# Designing a minibinder for a SAWADEE domain-containing protein

The target is a SAWADEE domain-containing protein from lamiids.

Target sequence: MHMVFDRYDVDTFTSHRFLESGEPEVLVRYVGFGPEEDEWINVRKSVRERSVALENKECIKVRVGDSALCFQEGKDNARYVEARILEIQKKFHDIRGCRCLFVIQYDHDNTREIVHMRRLCFRPSILGRLSQI

Starting binder sequence: QKPKGKGANGKMSRAEFAQEQLEQLSYYYDFFQREAKAAGLSPAAARRATEKNFDKAFKQAVRDQKRYARQ

This is the structural model for those sequences.
């Protein structure tokens, strides 16, 4: 039984649920264990430095060169993908919110896309200008 | 620095991959909540819409786990 350790490796997710708060939990299966050892993990609390969306007026905090996560919806999946801000085209906002256009470049394939801020999330260190070491 | 994106060279363990998926699921949840509220849904309707879309994201994460394990 060499699969038993002080720390357990995750094998797969087996289920999900929502708490009364609305927060999601995922049921985790561990490598080498059966279903009786599954644990509920709070998805939001499992992320050490959670990226957050900016409020509409906060678009001025974004600078060219900033790292961001962009919601990318593909044919087979959707995910937040690492990207970098290349250009910001300021626009007057309207009732839909921030209308500024952000030219981004995806880290994994260097392709570019023009998006509105609602597709972007930023890590707390970037929001606090700690990205400049 | 943590591994970036896909660990195609076997750099990410299965546990590290699962942790990244939990992070993605957290972003999906927040995104769907914001979109539902921006669409003008009531709090209850926004919650139901968010839960439906989260279910889809969860199912995709499970499919992605199968693909990753196959590499």
């Amino acid at each position: 039984m060499h699969m038993v350790f002080d720390r357990y490796d995750v094998d797969t997710f087996t289920s999900h649920r929502f708490l009364e708060s609305g927060e999601p939990e995922v049921l985790v299966r561990y490598v080498g264990f059966g279903p009786e050892e599954d644990e509920w993990i709070n998805v939001r609390k499992s992320v050490r430095e959670r990226s957050v969306a900016l409020e509409n007026k906060e678009c001025i905090k974004v600078r060219v060169g900033d790292s961001a996560l962009c919601f990318q919806e593909g044919k087979d999946n959707a995910r937040y993908v690492e990207a970098r801000i290349l250009e910001i085209q300021k626009k007057f906002h309207d009732i839909r919110g921030c209308r500024c256009l952000f030219v981004i470049q995806y880290d994994h394939d260097n392709t570019r896309e023009i998006v509105h801020m609602r597709r972007l999330c930023f890590r707390p260190s970037i929001l606090g200008r700690l990205s400049q070491i | 620095q943590k591994p970036k994106g896909k660990g195609a060279n076997g750099k990410m363990s299965r546990a590290e991959f699962a942790q990244e998926q939990l992070e993605q699921l957290s972003y999906y949840y927040d995104f769907f909540q914001r979109e539902a509220k921006a669409a003008g849904l009531s709090p209850a309707a926004a919650r139901r819409a968010t839960e439906k879309n989260f279910d889809k994201a969860f199912k995709q994460a499970v499919r992605d786990q199968k693909r990753y394990a196959r590499q």

All structures and binding effects described here are predicted by computation rather than measured in a laboratory.

## Trial 1. What does Q19L do?

The starting binder is the initial baseline, the design each trial has to beat. Its Gln19, in the first helix, only grazes the target's Ser46.

Prediction: Binding is essentially unchanged. Leu19 finds no lasting partner, so a marginal contact appears to be lost at little cost. The baseline stays.

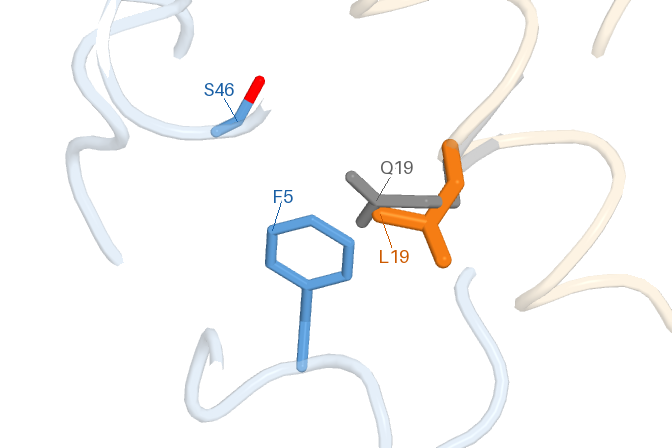
Q19L beside target Phe5 and Ser46, with the old side chain gray, the new one orange and target residues blue. In every panel, a dashed line is a polar contact in that particular model; some don't hold up in repeat predictions, and the text doesn't count them.

## Trial 2. How do A18L and L22P affect binding?

Both replacements fall in the first helix. Ala18 rests against the target's Val10 and Phe13, and Leu22 also touches Phe13.

Prediction: The pair is predicted to impair binding and is dropped. Leu18 keeps alanine's partners and Pro22 reaches target Phe13 and Val43, but the binder's Leu25 loses Phe13. Proline may strain the helix, though the bulkier Leu18 could share the blame.

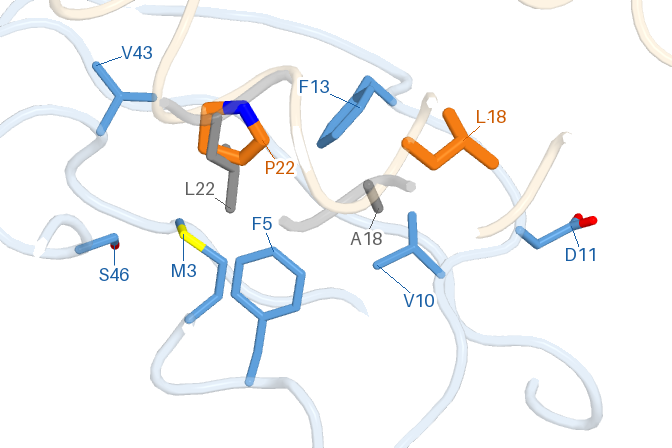
A18L and L22P among target Phe5, Val10, Phe13 and Val43.

## Trial 3. What happens with S26D?

The binder's Ser26, further along the same helix, lies against the target's Val43.

Prediction: Predicted binding is stronger, and S26D enters the baseline. Asp26 forms a salt bridge with target Arg44 and touches Val47. A short acidic side chain probably suits this spot, with target Arg50 also nearby. The binder's Arg14 and Ala15 gain hydrogen bonds too, and its Ala18 reaches target Phe5.

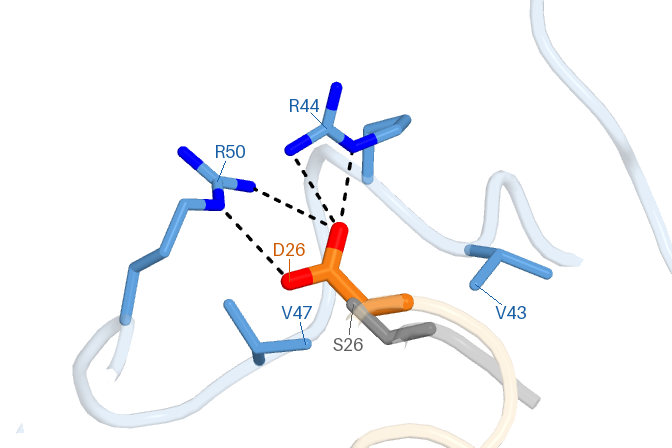
S26D with target Val43, Arg44, Val47 and Arg50.

## Trial 4. What do L22R and D55T do together?

In the new baseline, Leu22 nestles among the target's Val4, Phe5, Phe13 and Val43. Asp55, in the binder's second helix, leans on target His16.

Prediction: This is expected to be a much weaker binder, and neither replacement is kept. Thr55 hydrogen-bonds to target His16, while Arg22 touches Ile41 and Val43 but loses both phenylalanines, and the binder sits differently. Putting a charge into a hydrophobic patch is the likelier cause, although the replacements are not separated here.

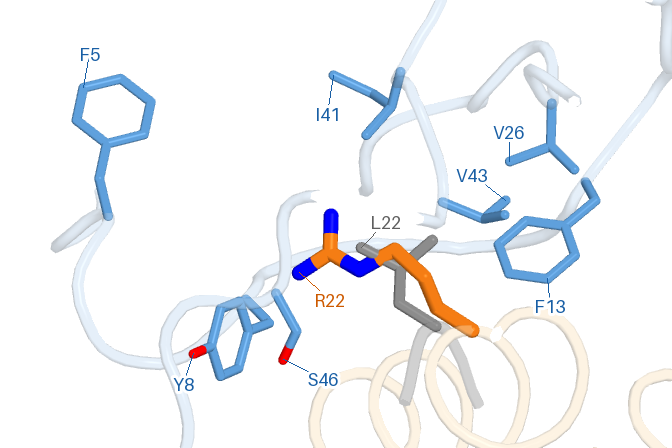
L22R with target Phe5, Phe13, Ile41 and Val43.

## Trial 5. How does V62E fare?

Val62, in the binder's second helix, touches the target's Phe13.

Prediction: Binding stays about the same, so the baseline holds. Glu62 merely brushes target Thr12 and Phe13. The valine's contact seems dispensable, perhaps because other binder residues also cover that ring.

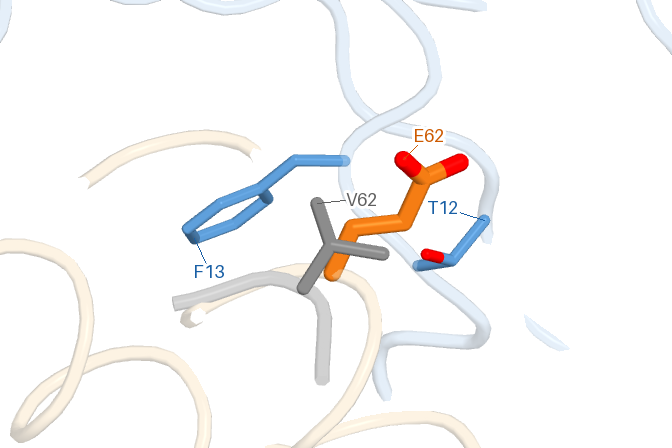
V62E next to target Thr12 and Phe13.

## Trial 6. Does P3A matter?

Pro3 sits in the binder's N-terminal loop and has no regular contact with the target.

Prediction: No real change in binding is expected, and proline stays. Ala3 is just as detached, which probably explains the result.

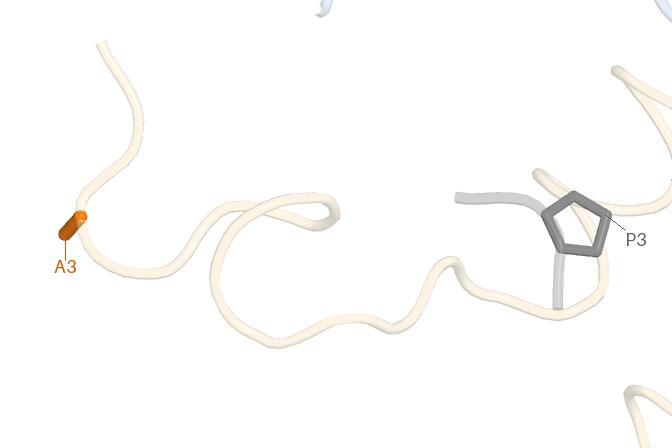
P3A, with the old binder laid onto the new pose and no target residue close enough to draw.

## Trial 7. What comes of E20V and F54I?

Glu20, in the first helix, has no consistent partner on the target. Phe54, in the second, lies against target His16, Phe18 and Pro24.

Prediction: The pair leaves binding roughly level and is not adopted. Val20 skims target Arg48, and Ile54 retains only Phe18. The binder's Tyr29 also loses its hydrogen bond to target Gly22. New contacts elsewhere, such as binder Leu22 against target Ile41, may compensate.

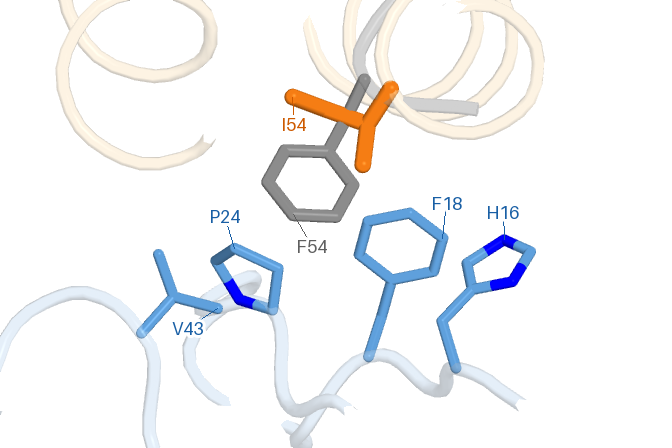
F54I with target His16, Phe18 and Pro24.

## Trial 8. What is the effect of D26H?

The binder's Asp26 pairs with the target's Arg44 and touches Val47.

Prediction: D26H is predicted to impair binding, so aspartate stays. His26 hydrogen-bonds to the target backbone at Val43, Arg44 and Val47, but the salt bridge is gone. The binder moves, bringing its Asp30 near the like-charged target Glu49. The new hydrogen bonds apparently cannot make up for the lost charge pairing.

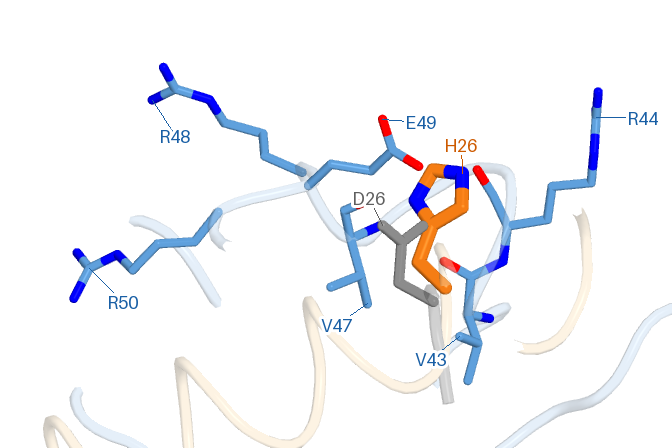
D26H among target Val43, Arg44, Val47 and Glu49.

## Trial 9. How do D26G and D30G play out?

Asp26 bridges to the target's Arg44, while Asp30, a turn further along the binder's helix, only brushes it.

Prediction: Predicted binding is weaker, and the baseline stands. Both glycines are left with only faint contact near target Arg44, and the binder repositions. Losing the salt bridge is a plausible cause, but glycine also tends to loosen helices, and either replacement could contribute.

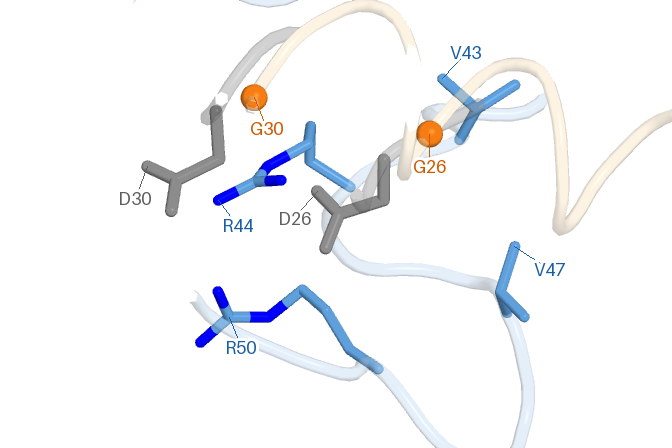
D26G and D30G near target Val43, Arg44, Val47 and Arg50.

## Trial 10. What does L22E do?

The binder's Leu22 sits in the hydrophobic patch formed by target Val4, Phe5, Phe13 and Val43.

Prediction: Predicted binding is far weaker, and leucine stays. The variant cannot be placed reliably on the target, so its contacts are unknown. Burying a carboxylate among nonpolar side chains is probably costly. With the arginine in trial 4, this suggests that neither charge suits the position.

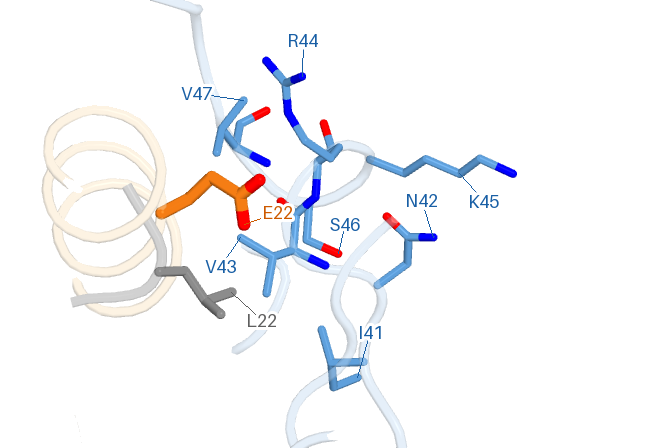
L22E laid onto the earlier design's pose, near target Ile41, Val43, Ser46 and Val47.

## Trial 11. Does R14K make a difference?

The binder's Arg14 forms a salt bridge with the target's Asp11 and hydrogen-bonds to its backbone.

Prediction: Binding is expected to be about equal, and arginine remains. Lys14 gives up the backbone bond but keeps the salt bridge and touches target Val10. The positive charge may matter more than which side chain carries it.

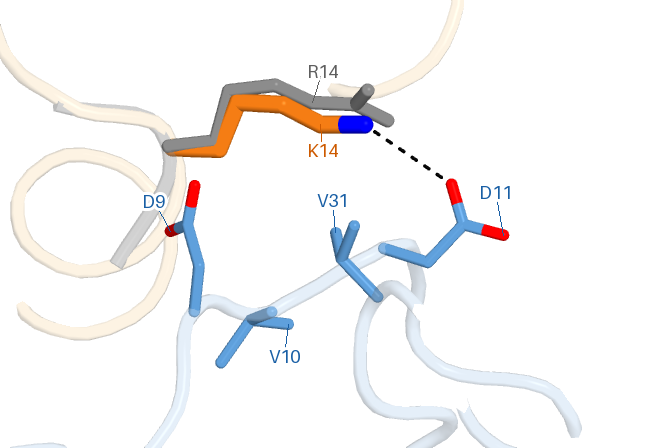
R14K with target Asp9, Val10 and Asp11, the old binder laid onto the new pose.

## Trial 12. How does D26Q compare?

This replacement puts a longer, neutral amide in place of Asp26, which contacts the target's Arg44 and Val47.

Prediction: The variant is expected to be a much weaker binder and is discarded. Gln26 touches target Val43 and hydrogen-bonds to the Arg44 backbone, without a salt bridge. As with histidine and glycine, the contacts gained by binder residues 14, 15 and 18 in trial 3 disappear. Charge seems central, though the contacts do not explain why glutamine fares worse than those variants.

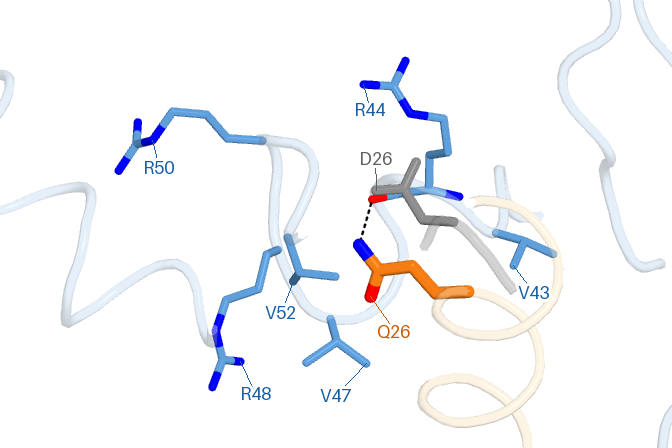
D26Q with target Val43, Arg44, Val47 and Arg50.

## Trial 13. What follows from L22H and E23Q?

Leu22 occupies the patch around the target's Phe5, Phe13 and Val43. Its neighbor in the binder, Glu23, touches target Val47.

Prediction: Together they are predicted to impair binding severely, and both are dropped. His22 leaves the phenylalanines and hydrogen-bonds to the target backbone at Val43 and Lys45. Gln23 has no lasting contact, and the binder settles differently. Lost hydrophobic packing would fit the other results at position 22, but E23Q may contribute.

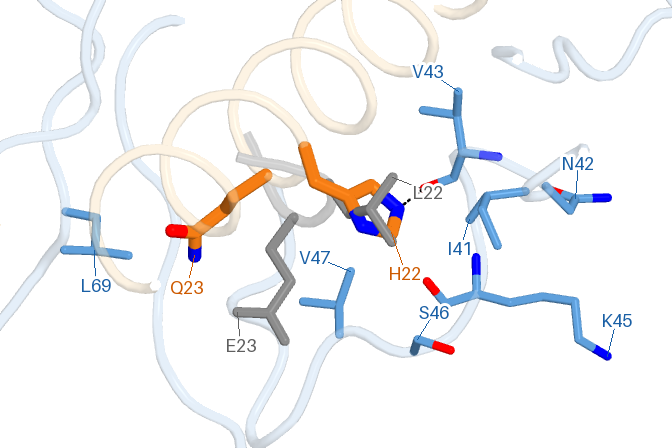
L22H and E23Q near target Val43, Lys45, Ser46 and Val47.

## Trial 14. What does Q19R change?

In the current baseline, Gln19 touches the target's Met3 and Val4 and hydrogen-bonds to the Val4 backbone.

Prediction: Binding comes out much the same, so glutamine stays. Arg19 touches target Phe5, forms a salt bridge with Asp6 and hydrogen-bonds to the Ser46 backbone, but it also approaches the positive Arg48. These effects may cancel. Given that leucine made no difference earlier, the position appears tolerant.

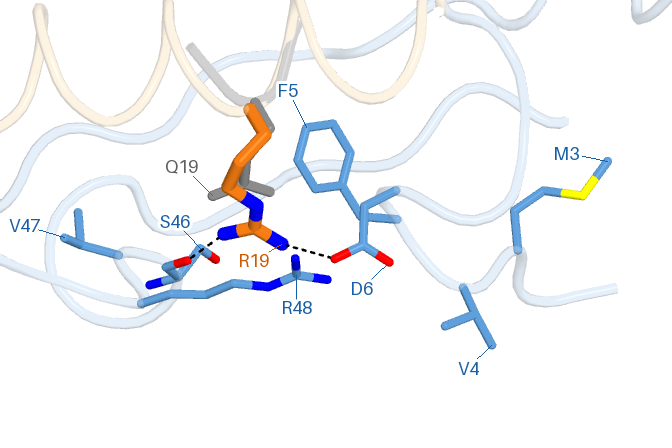
Q19R with target Phe5, Asp6, Ser46 and Arg48.

## Trial 15. How do Y29F and A61V fare?

Tyr29, in the first helix, lies against the target's Gly22 and Pro24 and hydrogen-bonds to the Gly22 backbone. Ala61, in the second, makes no dependable contact.

Prediction: The pair is predicted to improve binding, and both join the baseline. Phe29 lacks the hydroxyl for that bond and rests against target Pro24 and Arg44. Val61 reaches target Phe13, while the binder's Gln21 loses it. Better nonpolar packing may be responsible, but neither replacement can be credited alone.

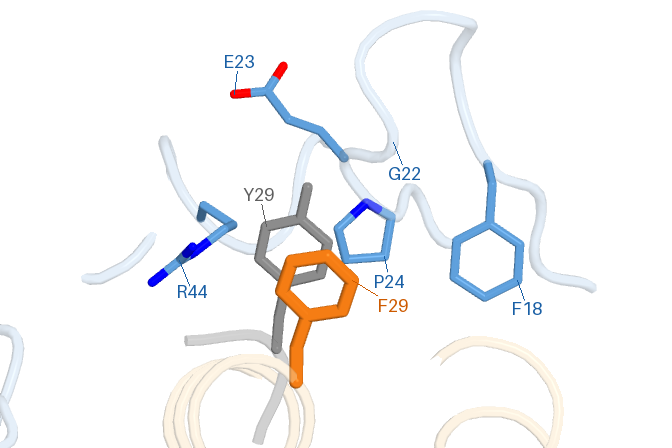
Y29F with target Gly22, Pro24 and Arg44.

## Trial 16. What happens with Y28M?

The binder's Tyr28 touches the target's Phe71, Ala78 and Arg79 and hydrogen-bonds to the Ala78 backbone.

Prediction: Predicted binding is much stronger, and Y28M is carried into the baseline. Met28 keeps only target Phe71 and Ala78, while the binder's Tyr27 gains a hydrogen bond to target Arg123. Flexible methionine may fit this nonpolar spot better than a rigid ring, though the contacts alone do not explain so large a gain.

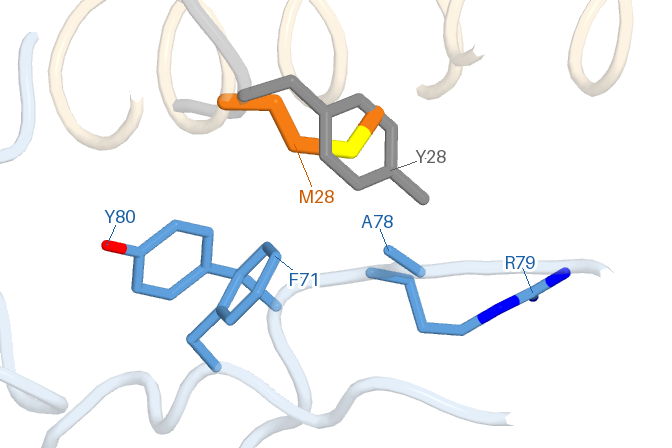
Y28M with target Phe71, Ala78, Arg79 and Tyr80.

## Trial 17. Does G7A affect binding?

Gly7 lies in the binder's N-terminal loop, with no persistent target contact.

Prediction: Binding is effectively unchanged, and glycine is retained. Ala7 also stays clear of the target, so the added methyl group probably has nothing to act on.

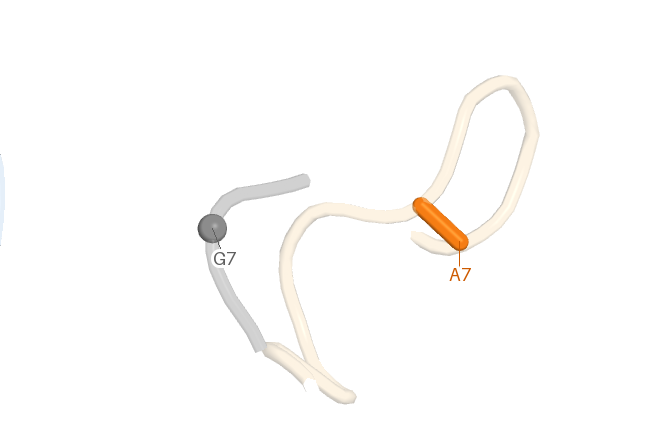
G7A, with the old binder laid onto the new pose and no target residue within drawing range.

## Trial 18. What is the effect of Q65M?

Gln65, in the binder's second helix, touches the target's Thr12 and Phe13, hydrogen-bonding to Thr12 and to the Phe13 backbone.

Prediction: Binding is expected to be similar, leaving the baseline as it is. Met65 touches the same residues without the hydrogen bonds. Those bonds may add little, or nonpolar contact may replace them.

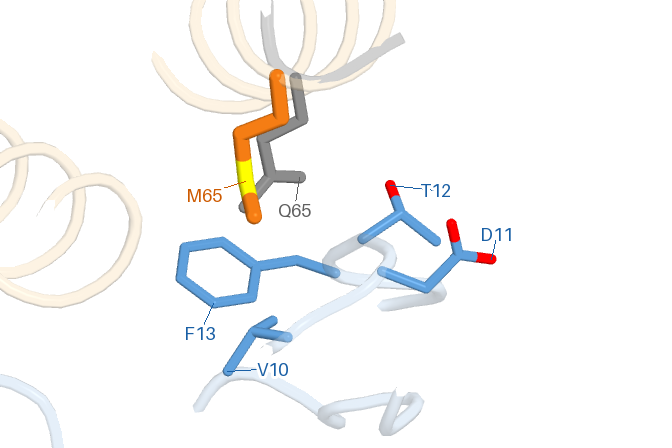
Q65M beside target Thr12 and Phe13.

## Trial 19. What does Q24I do?

The binder's Gln24 lies against the target's Arg79 and Tyr80 and hydrogen-bonds to the Tyr80 backbone.

Prediction: This is expected to be a weaker binder, so glutamine stays. Ile24 just grazes target Tyr80, and the binder's Arg34 also loses its hydrogen bond to that residue. A branched hydrocarbon probably lacks both the reach and the polar tip needed here.

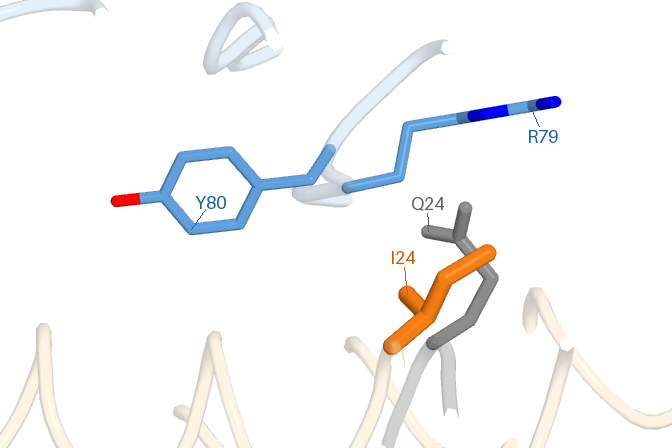
Q24I with target Arg79 and Tyr80.

## The best design

The best design carries S26D, Y28M, Y29F and A61V. It is predicted to bind far more strongly than the starting binder, and its interface is modelled with confidence.

Final binder sequence: QKPKGKGANGKMSRAEFAQEQLEQLDYMFDFFQREAKAAGLSPAAARRATEKNFDKAFKQVVRDQKRYARQ

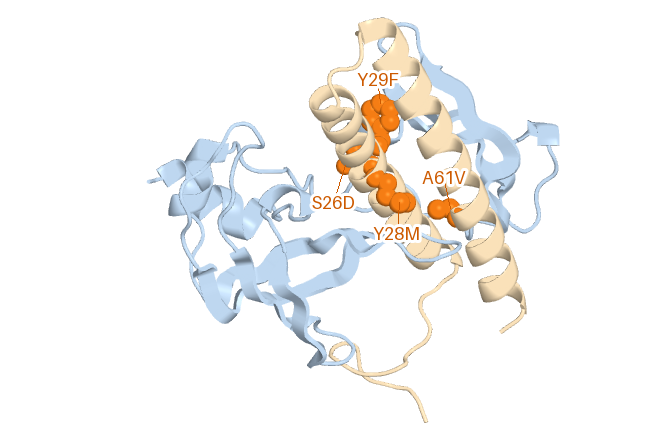
The final complex, with the target pale blue, the binder pale orange and side chains that differ from the start as orange spheres.

## What this target wants from a binder

The predictions favor a first helix that combines hydrophobic packing with well-placed polar groups. Binder position 22 does best as leucine, against target Phe5, Phe13 and Val43. Position 26 favors aspartate, which pairs with target Arg44 and Arg50 in the final model. Position 28 prefers methionine to tyrosine beside target Phe71 and Ala78, and position 24 favors glutamine, which can bond to the target's Tyr80 backbone.

Phe29 and Val61 are favored as a pair, adding nonpolar contact with target Arg44 and Phe13, respectively. The binder's Tyr27, Phe31 and Phe58 also line the interface, but their importance is untested.

The predictions argue against a charge at position 22, a neutral residue at 26 and isoleucine at 24. Proline or histidine at 22 also looks unfavorable, although each was tried only alongside another replacement. Positions 3, 7, 14, 19, 62 and 65 tolerate the replacements tried, without a predicted gain. Extra hydrogen bonds alone are a poor guide here, as the models seem to reward matching each patch's charge and shape.